# Minibinder mutations against an IraD/Gp25-like domain

The target was an IraD/Gp25-like domain-containing protein from Actinomycetota.

Target sequence: MSADFIGRGWGFPLRPGPTGGIGMVDRDQEIQEAIRLVLGTAPGERPMRPEFGCGIHDLVFAAADGATAGHISREVRTALDRWEPRIDVADVVVAFDSVDVGTLYIEIHYTVKSTNDQRNLVFPFYTIPSGEGEAD

Starting binder sequence: SLARRILRMLRHMQRFSEEEYPRRILERIVREFAEAKSMEEKVEVLRRRLREMEASGADDWETLYVRRMLRVLIRRLEERIRRRQ

Predicted complex (target, then binder):
């Protein structure tokens, strides 16, 4: 079982990562999963770790506007700086969905410290702004 | 309407779900929510699926996120129902 043949065994081949090593793709996936875990968790949801998570979930009722986008960007950077030490956050960009009102896309641009690789990740965030007066 | 906005949100969540369990339960929620005839029935759909998810023991981030969103949506719908009174 060597790196120079396409796999046998459990039925699917391993793929080399961007740096050419077996398992480097798994490391990138682990970091991405950790980022999603931080962003998707509201503080208090993990009883043994009540500070863990991201403050964006307090904004679920906020208006979908530039002030909210700026607030989301700050909360995301704060949470990742605190809870994901394997990355340096270069930028956080928030875009609004053009069709589905209240859906936002949080684009995180980061560098993996150990490899200096630049990556990005898109995390959808859903809001239901206050003040809707439509009949049911 | 609020119900249509919620349905669109649930569909979007289902389309972008990465984990098998929350994806499957969102598919059921979308179908049942669309089929429910009244706001009260729509709330009951969400409450029933939330209880199912709470009983599952699943604690991946997507399942926790869906559970939180269901609670938010239930509260929003119940507030709308109360205001009609």
């Amino acid at each position: 079982m060597s790196a120079d043949f396409i796999g046998r065994g459990w039925g699917f081949p391993l793929r080399p990562g961007p740096t050419g090593g077996i398992g480097m793709v798994d490391r990138d996936q682990e970091i991405q999963e950790a980022i999603r875990l931080v962003l998707g968790t509201a503080p208090g949801e993990r009883p043994m770790r009540p500070e863990f998570g991201c403050g964006i979930h307090d904004l679920v009722f906020a208006a979908a506007d530039g002030a909210t986008a700026g607030h989301i960007s700050r909360e995301v950077r704060t949470a990742l700086d605190r809870w994901e030490p394997r990355i340096d956050v270069a930028d956080v960009v928030v875009a609004f969905d053009s069709v589905d009102v209240g859906t936002l896309y949080i684009e995180i641009h980061y560098t993996v410290k150990s490899t200096n690789d630049q990556r990005n990740l898109v995390f959808p965030f859903y809001t239901i702004p206050s003040g809707e007066g439509e009949a049911d | 309407s609020l119900a249509r906005r919620i349905l669109r949100m649930l569909r979007h969540m289902q389309r972008f779900s990465e984990e098998e369990y929350p994806r499957r339960i969102l598919e059921r929620i979308v179908r049942e929510f669309a089929e429910a005839k009244s706001m009260e029935e729509k709330v009951e759909v969400l409450r029933r699926r939330l209880r199912e998810m709470e009983a599952s023991g699943a604690d991946d981030w997507e399942t926790l996120y869906v559970r939180r969103m269901l609670r938010v949506l239930i509260r929003r719908l119940e507030e709308r129902i109360r205001r009609r009174q």

None of these binders was made or assayed; all structures and effects on binding are computed predictions.

## Helix 1 beside target Tyr126

The first step mutated binder methionine 9 to leucine, and predicted binding deteriorated relative to the starting sequence. Both side chains lay against target Tyr126 and Ile128, but farther away, binder Glu18 lost its salt bridge to target Arg36, and binder Trp61 lost contact with target Leu37 and Gly40. The shorter, branched leucine may have seated helix 1 differently from the flexible methionine.

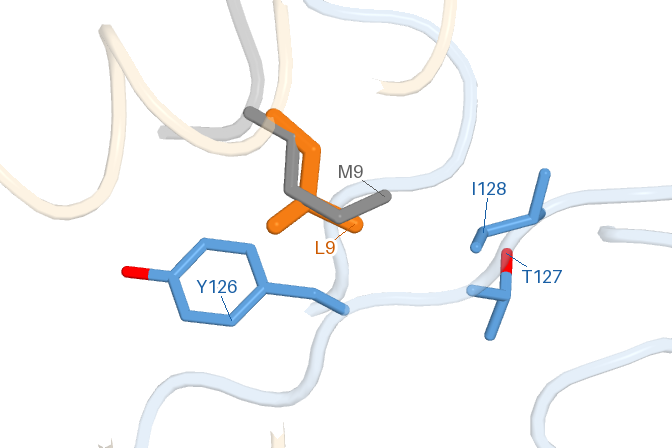
Methionine 9 to leucine beside target Tyr126, Thr127 and Ile128, with the old side chain in gray, the new one in orange and target residues in blue. Here and below, any dashes link polar atoms that lie close in one sampled model; the description keeps to bonds found in a majority of the models.

Step 2 changed phenylalanine 16 to histidine, and modelled affinity probably rose above that of the parent sequence. Phe16, in helix 1, had only grazed target Tyr105 and Tyr126, whereas His16 rested against Tyr126 and formed a hydrogen bond to target Asp100. A polar ring plausibly suited a site bordered by both aromatic and acidic groups, even though binder His12 gave up its hydrogen bonds to the tyrosines. His16 was carried forward.

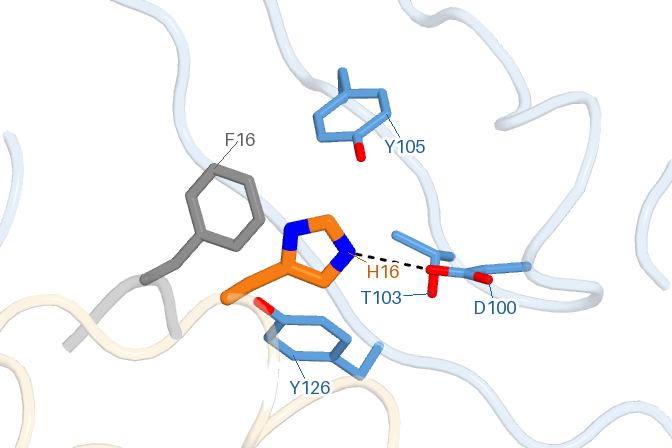
Phenylalanine 16 to histidine with target Asp100, Thr103, Tyr105 and Tyr126.

## Along helix 4

In step 3, the tryptophan 61 to glutamine variant was predicted to perform far worse than the parent sequence. Trp61 had lain against target Arg36 and Phe123. The variant could not be placed reliably on the target, so its contacts could not be interpreted, although removal of a broad aromatic surface may have contributed.

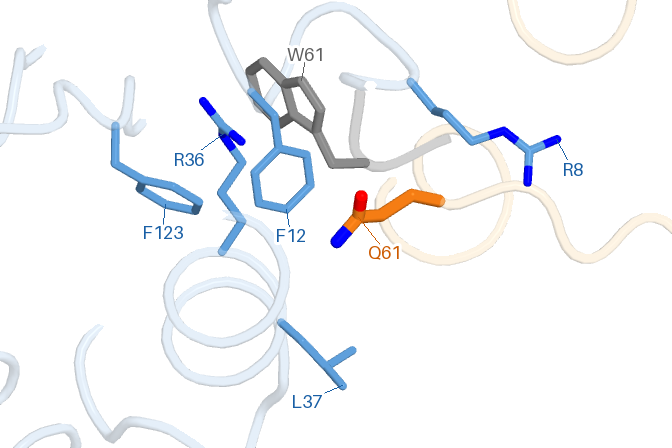
Tryptophan 61 to glutamine near target Arg36, Leu37 and Phe123.

In step 4, arginine 80 to tyrosine lowered computed affinity from the parent baseline. Either residue, late in helix 4, contacted the target's terminal Asp136 and hydrogen-bonded to its backbone. The positive charge may have suited this acidic tail better than a neutral ring. Helix 1 contacts also shifted, with binder Leu2 leaving Asp136 and binder Arg5 losing its hydrogen bond to the backbone of target Pro129.

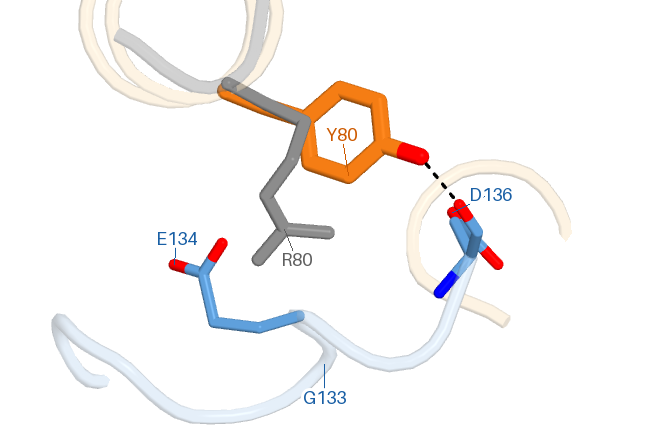
Arginine 80 to tyrosine near target Gly133, Glu134 and Asp136, with the old binder superimposed on the new pose.

Step 5, arginine 68 to glycine, was predicted to strengthen binding. Arg68 had formed a salt bridge with target Glu45 and hydrogen bonds to target His57 and the Gly40 backbone, while glycine made only marginal contact. However, binder Tyr65, a helical turn away, now reached target Gly40 and Phe125, and binder Ile6 met target Ile128. Removing the bulky side chain may have let the helix settle closer, outweighing the lost polar bonds. Gly68 joined His16 in the parent sequence.

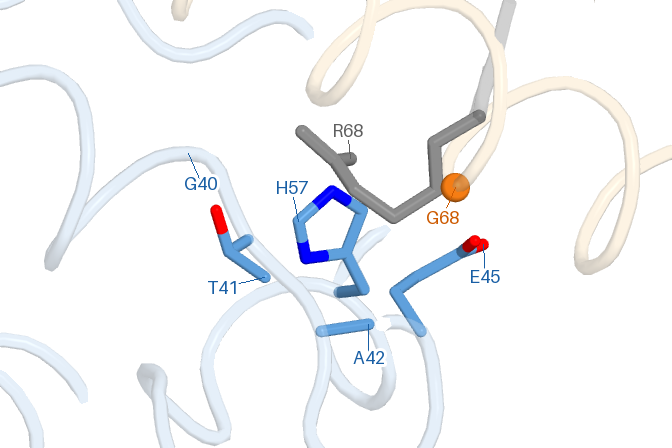
Arginine 68 to glycine with target Gly40, Thr41, Ala42, Glu45 and His57.

## The flanks of the interface and the Tyr65 site

Step 6 mutated arginine 8 to isoleucine, and predicted binding persisted unchanged. Arg8, in helix 1, had merely brushed target Val99 and Val101, and isoleucine made no stable contact. The position appeared too peripheral for a hydrophobic side chain to exploit those valines, and Arg8 was retained.

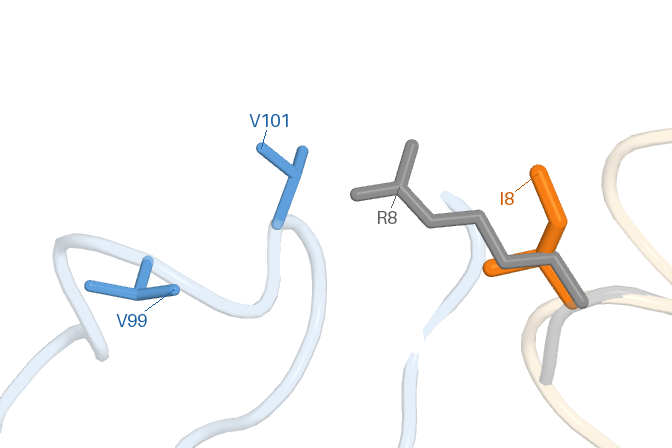
Arginine 8 to isoleucine near target Val99 and Val101.

Step 7 applied tryptophan 61 to glutamine to the parent sequence containing Gly68, and modelled affinity probably sank below the parent's. Glutamine preserved the contacts with target Arg36 and Leu37 but not that with Phe123. Its flexible amide may have covered this surface less effectively than a rigid ring.

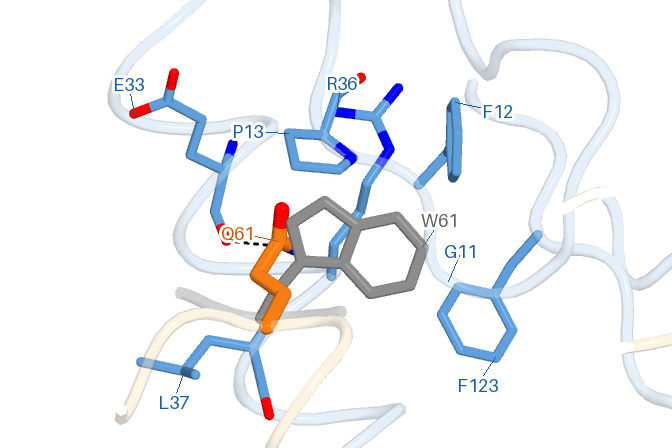
Tryptophan 61 to glutamine with target Glu33, Arg36, Leu37 and Phe123.

In step 8, the tyrosine 65 to serine variant performed worse than the parent sequence in the predictions. Tyr65, in helix 4, had nestled among target Gly40, His57, Phe123, Phe125 and Tyr126, with hydrogen bonds to the backbone of Pro124 and Tyr126. Serine touched only Gly40, where it made a hydrogen bond between backbones. Binder Met69 and Val72 also lost contact with target His57 and Val60, respectively. Serine retained a hydroxyl group but apparently lacked the bulk and reach to fill the site.

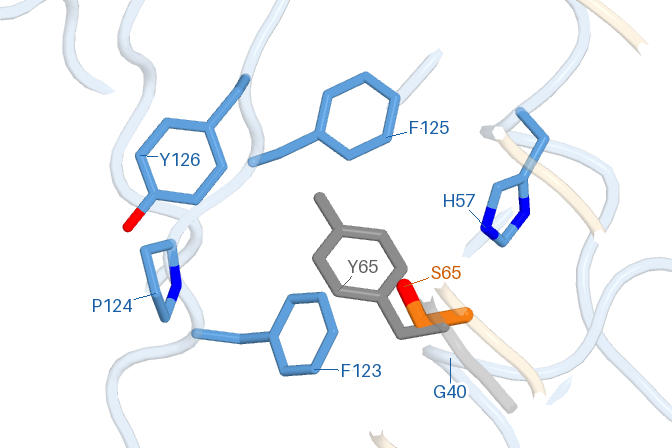
Tyrosine 65 to serine among target Gly40, His57, Phe123, Pro124, Phe125 and Tyr126.

Step 9, aspartate 59 to glutamine, reduced predicted affinity from the parent baseline. This residue lay in the loop before helix 4, where aspartate skimmed target Leu37 and glutamine skimmed Arg36, Leu37 and Arg46. Such faint contacts did not explain the result. Aspartate may have stabilized the start of the helix or complemented the nearby arginines; without it, binder Trp61 left target Leu37 and binder Tyr65 left target Gly40.

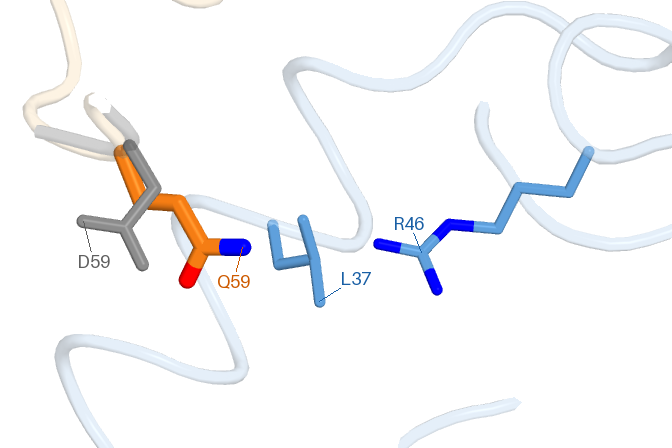
Aspartate 59 to glutamine near target Leu37 and Arg46, with the old binder superimposed on the new pose.

## Contacts with target Phe61, Arg36, Tyr126 and Glu45

Step 10, arginine 76 to leucine, was predicted to weaken binding greatly. Arg76, in helix 4, had lain against target Phe61, whereas leucine was only in glancing contact with Phe61 and Ile128. Binder Leu73 lost its own contact with Phe61 as well. Arginine offers a long aliphatic stem and a flat, charged tip, a combination that may have suited this aromatic site better than a compact hydrophobic group.

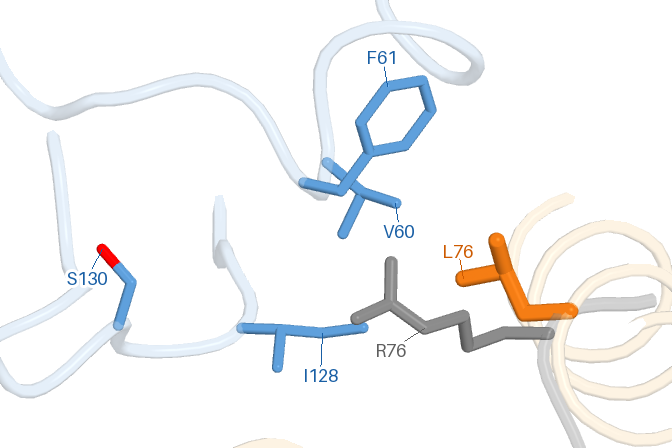
Arginine 76 to leucine with target Val60, Phe61, Ile128 and Ser130.

Step 11 mutated tryptophan 61 to aspartate, and computed binding deteriorated. Like glutamine, aspartate touched target Arg36 and Leu37 but not Phe123. It formed no salt bridge with Arg36, so the negative charge apparently offered little in exchange for the ring.

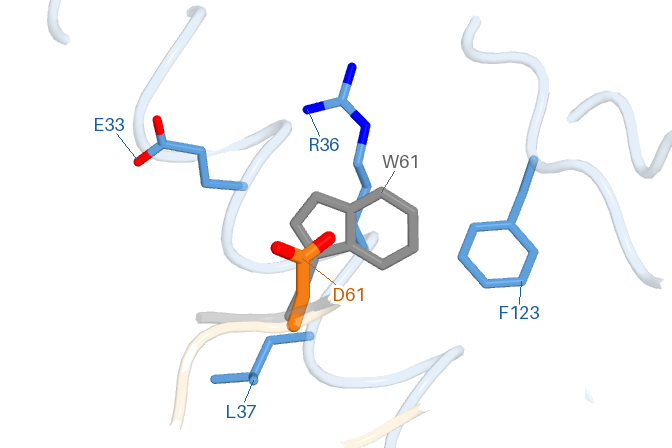
Tryptophan 61 to aspartate with target Glu33, Arg36, Leu37 and Phe123.

Step 12 changed methionine 13 to phenylalanine, and modelled affinity probably fell far below that of the parent sequence. Both residues met target Tyr126 from helix 1, and binder His12 even gained a hydrogen bond to target Thr103. The contacts therefore did not account for the large loss, although a rigid ring may have fitted poorly where methionine could bend.

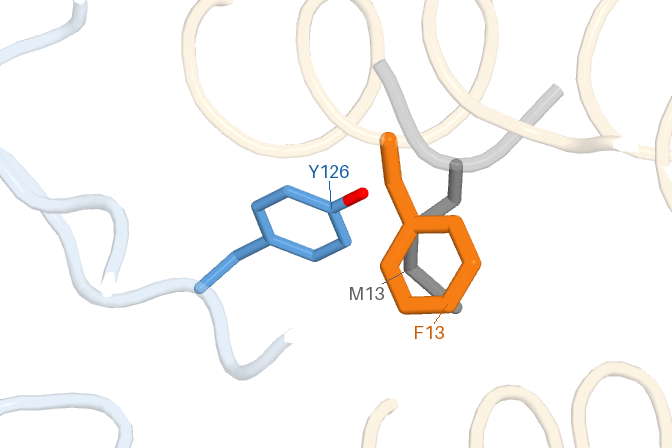
Methionine 13 to phenylalanine beside target Tyr126.

In step 13, the arginine 71 to lysine variant was predicted to perform on par with the parent sequence. Lysine reproduced both the close contact and the salt bridge with target Glu45, suggesting that either long, positive side chain served at this helix 4 position. Arg71 was retained.

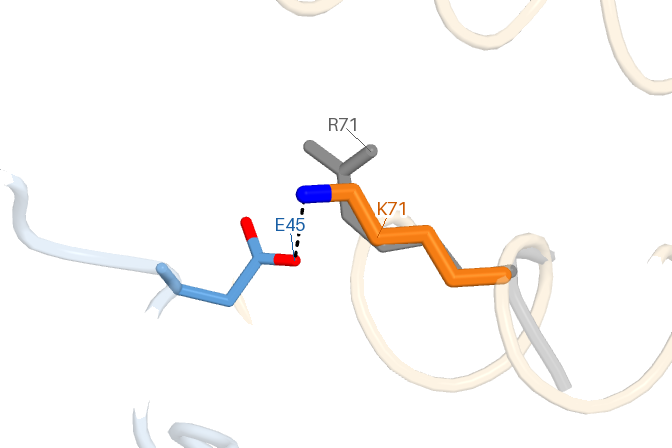
Arginine 71 to lysine beside target Glu45.

In step 14, tryptophan 61 to histidine raised predicted affinity above the parent baseline. Histidine kept the contacts with target Arg36 and Leu37 and relinquished Phe123. New hydrogen bonds involving the backbone linked binder Tyr65 to target His57 and binder Ser1 to target Glu134.

Glutamine and aspartate had touched the same target residues as histidine, so loss of Phe123 could not alone explain their poorer outcomes. The series instead suggested a preference for a flat aromatic ring, with the smaller one perhaps letting helix 4 seat better. His61 was carried forward alongside His16 and Gly68.

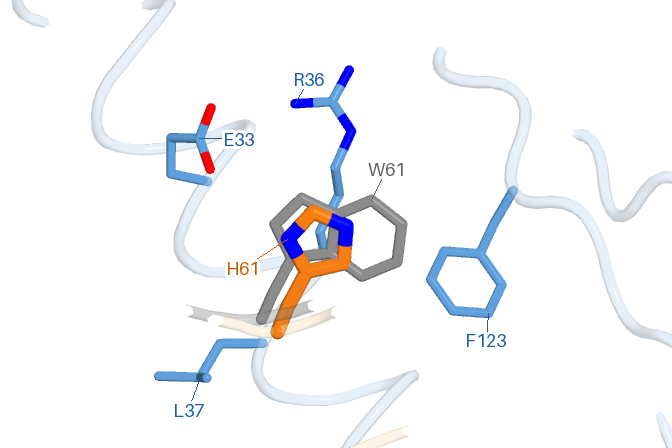
Tryptophan 61 to histidine with target Glu33, Arg36, Leu37 and Phe123.

## The Asp100 edge and the Phe61 patch

Step 15, histidine 12 to alanine, was predicted to leave binding unchanged. His12, in helix 1, had contacted target Asp100 and Tyr126, and alanine kept only Tyr126. The salt bridge from binder Arg75 to target Asp58 also disappeared. Neither lost interaction seemed essential, and His12 remained in the parent sequence.

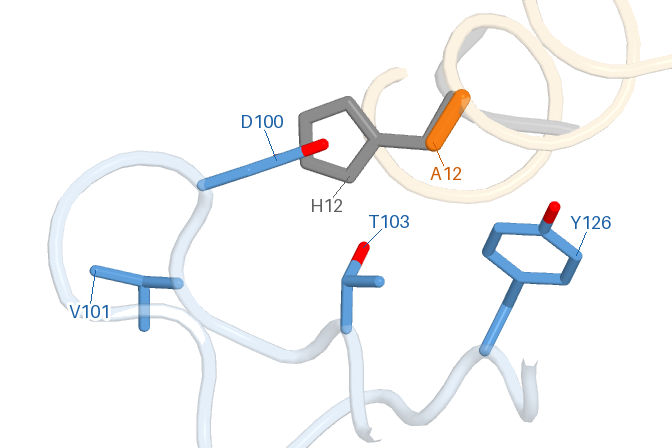
Histidine 12 to alanine near target Asp100, Val101, Thr103 and Tyr126.

Step 16 introduced arginine 76 to leucine into the parent sequence containing His61, and predicted binding deteriorated. This time leucine did rest against target Phe61, but binder Arg80 lost its salt bridge to target Asp136. Together with step 10, this suggested that hydrophobic contact alone was insufficient and that arginine's length or charge mattered.

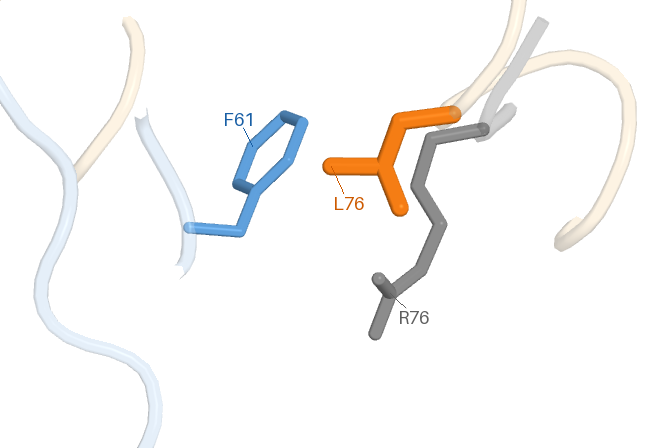
Arginine 76 to leucine beside target Phe61.

Step 17 changed arginine 15 to lysine, and modelled affinity probably stayed level with that of the parent sequence. Arg15, in helix 1, had formed a salt bridge with target Asp100, while lysine made no lasting contact. Binder Arg76 meanwhile gained a salt bridge to target Asp136. The bridge to Asp100 may have contributed little or been offset by the new one. Arg15 was retained.

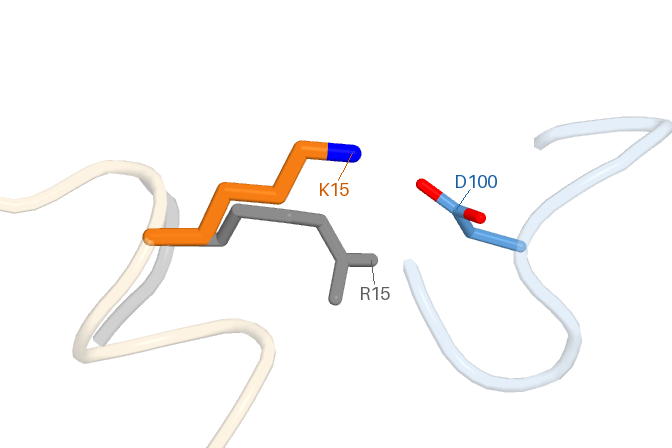
Arginine 15 to lysine near target Asp100.

## The final interface

The best design came from step 14 and combined phenylalanine 16 to histidine, arginine 68 to glycine and tryptophan 61 to histidine. It was predicted to bind far better than the starting sequence, and its interface was modelled with confidence.

Final binder sequence: SLARRILRMLRHMQRHSEEEYPRRILERIVREFAEAKSMEEKVEVLRRRLREMEASGADDHETLYVRGMLRVLIRRLEERIRRRQ

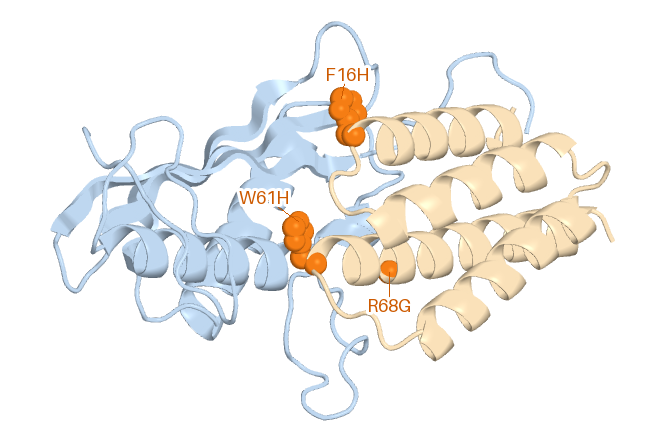
The final complex, with the target in pale blue, the binder in pale orange and side chains that differ from the start as orange spheres.

On helix 4, the predictions favored tyrosine at binder position 65, filling the site formed by target Gly40, His57, Phe123, Phe125 and Tyr126, with glycine preferred to arginine nearby at 68. Position 61 did best with a compact aromatic ring against target Arg36 and Leu37. Binder Met69, Val72 and Leu73 covered the hydrophobic surface around target Val60 and Phe61, although they were not varied. Arginine was favored at 76, against target Phe61, and at 80, beside the acidic tail, while either arginine or lysine at 71 paired with target Glu45.

On helix 1, the predictions favored flexible methionines at 9 and 13 over the target's Tyr126 and Ile128 surface, and histidine at 16 beside Tyr126. Positions 8, 12 and 15 tolerated the mutations tried. The changes to avoid, according to the predictions, were branching at 9, a rigid ring at 13, glutamine in place of Asp59, glutamine or aspartate at 61, a small side chain at 65, and neutral replacements for the arginines at 76 and 80.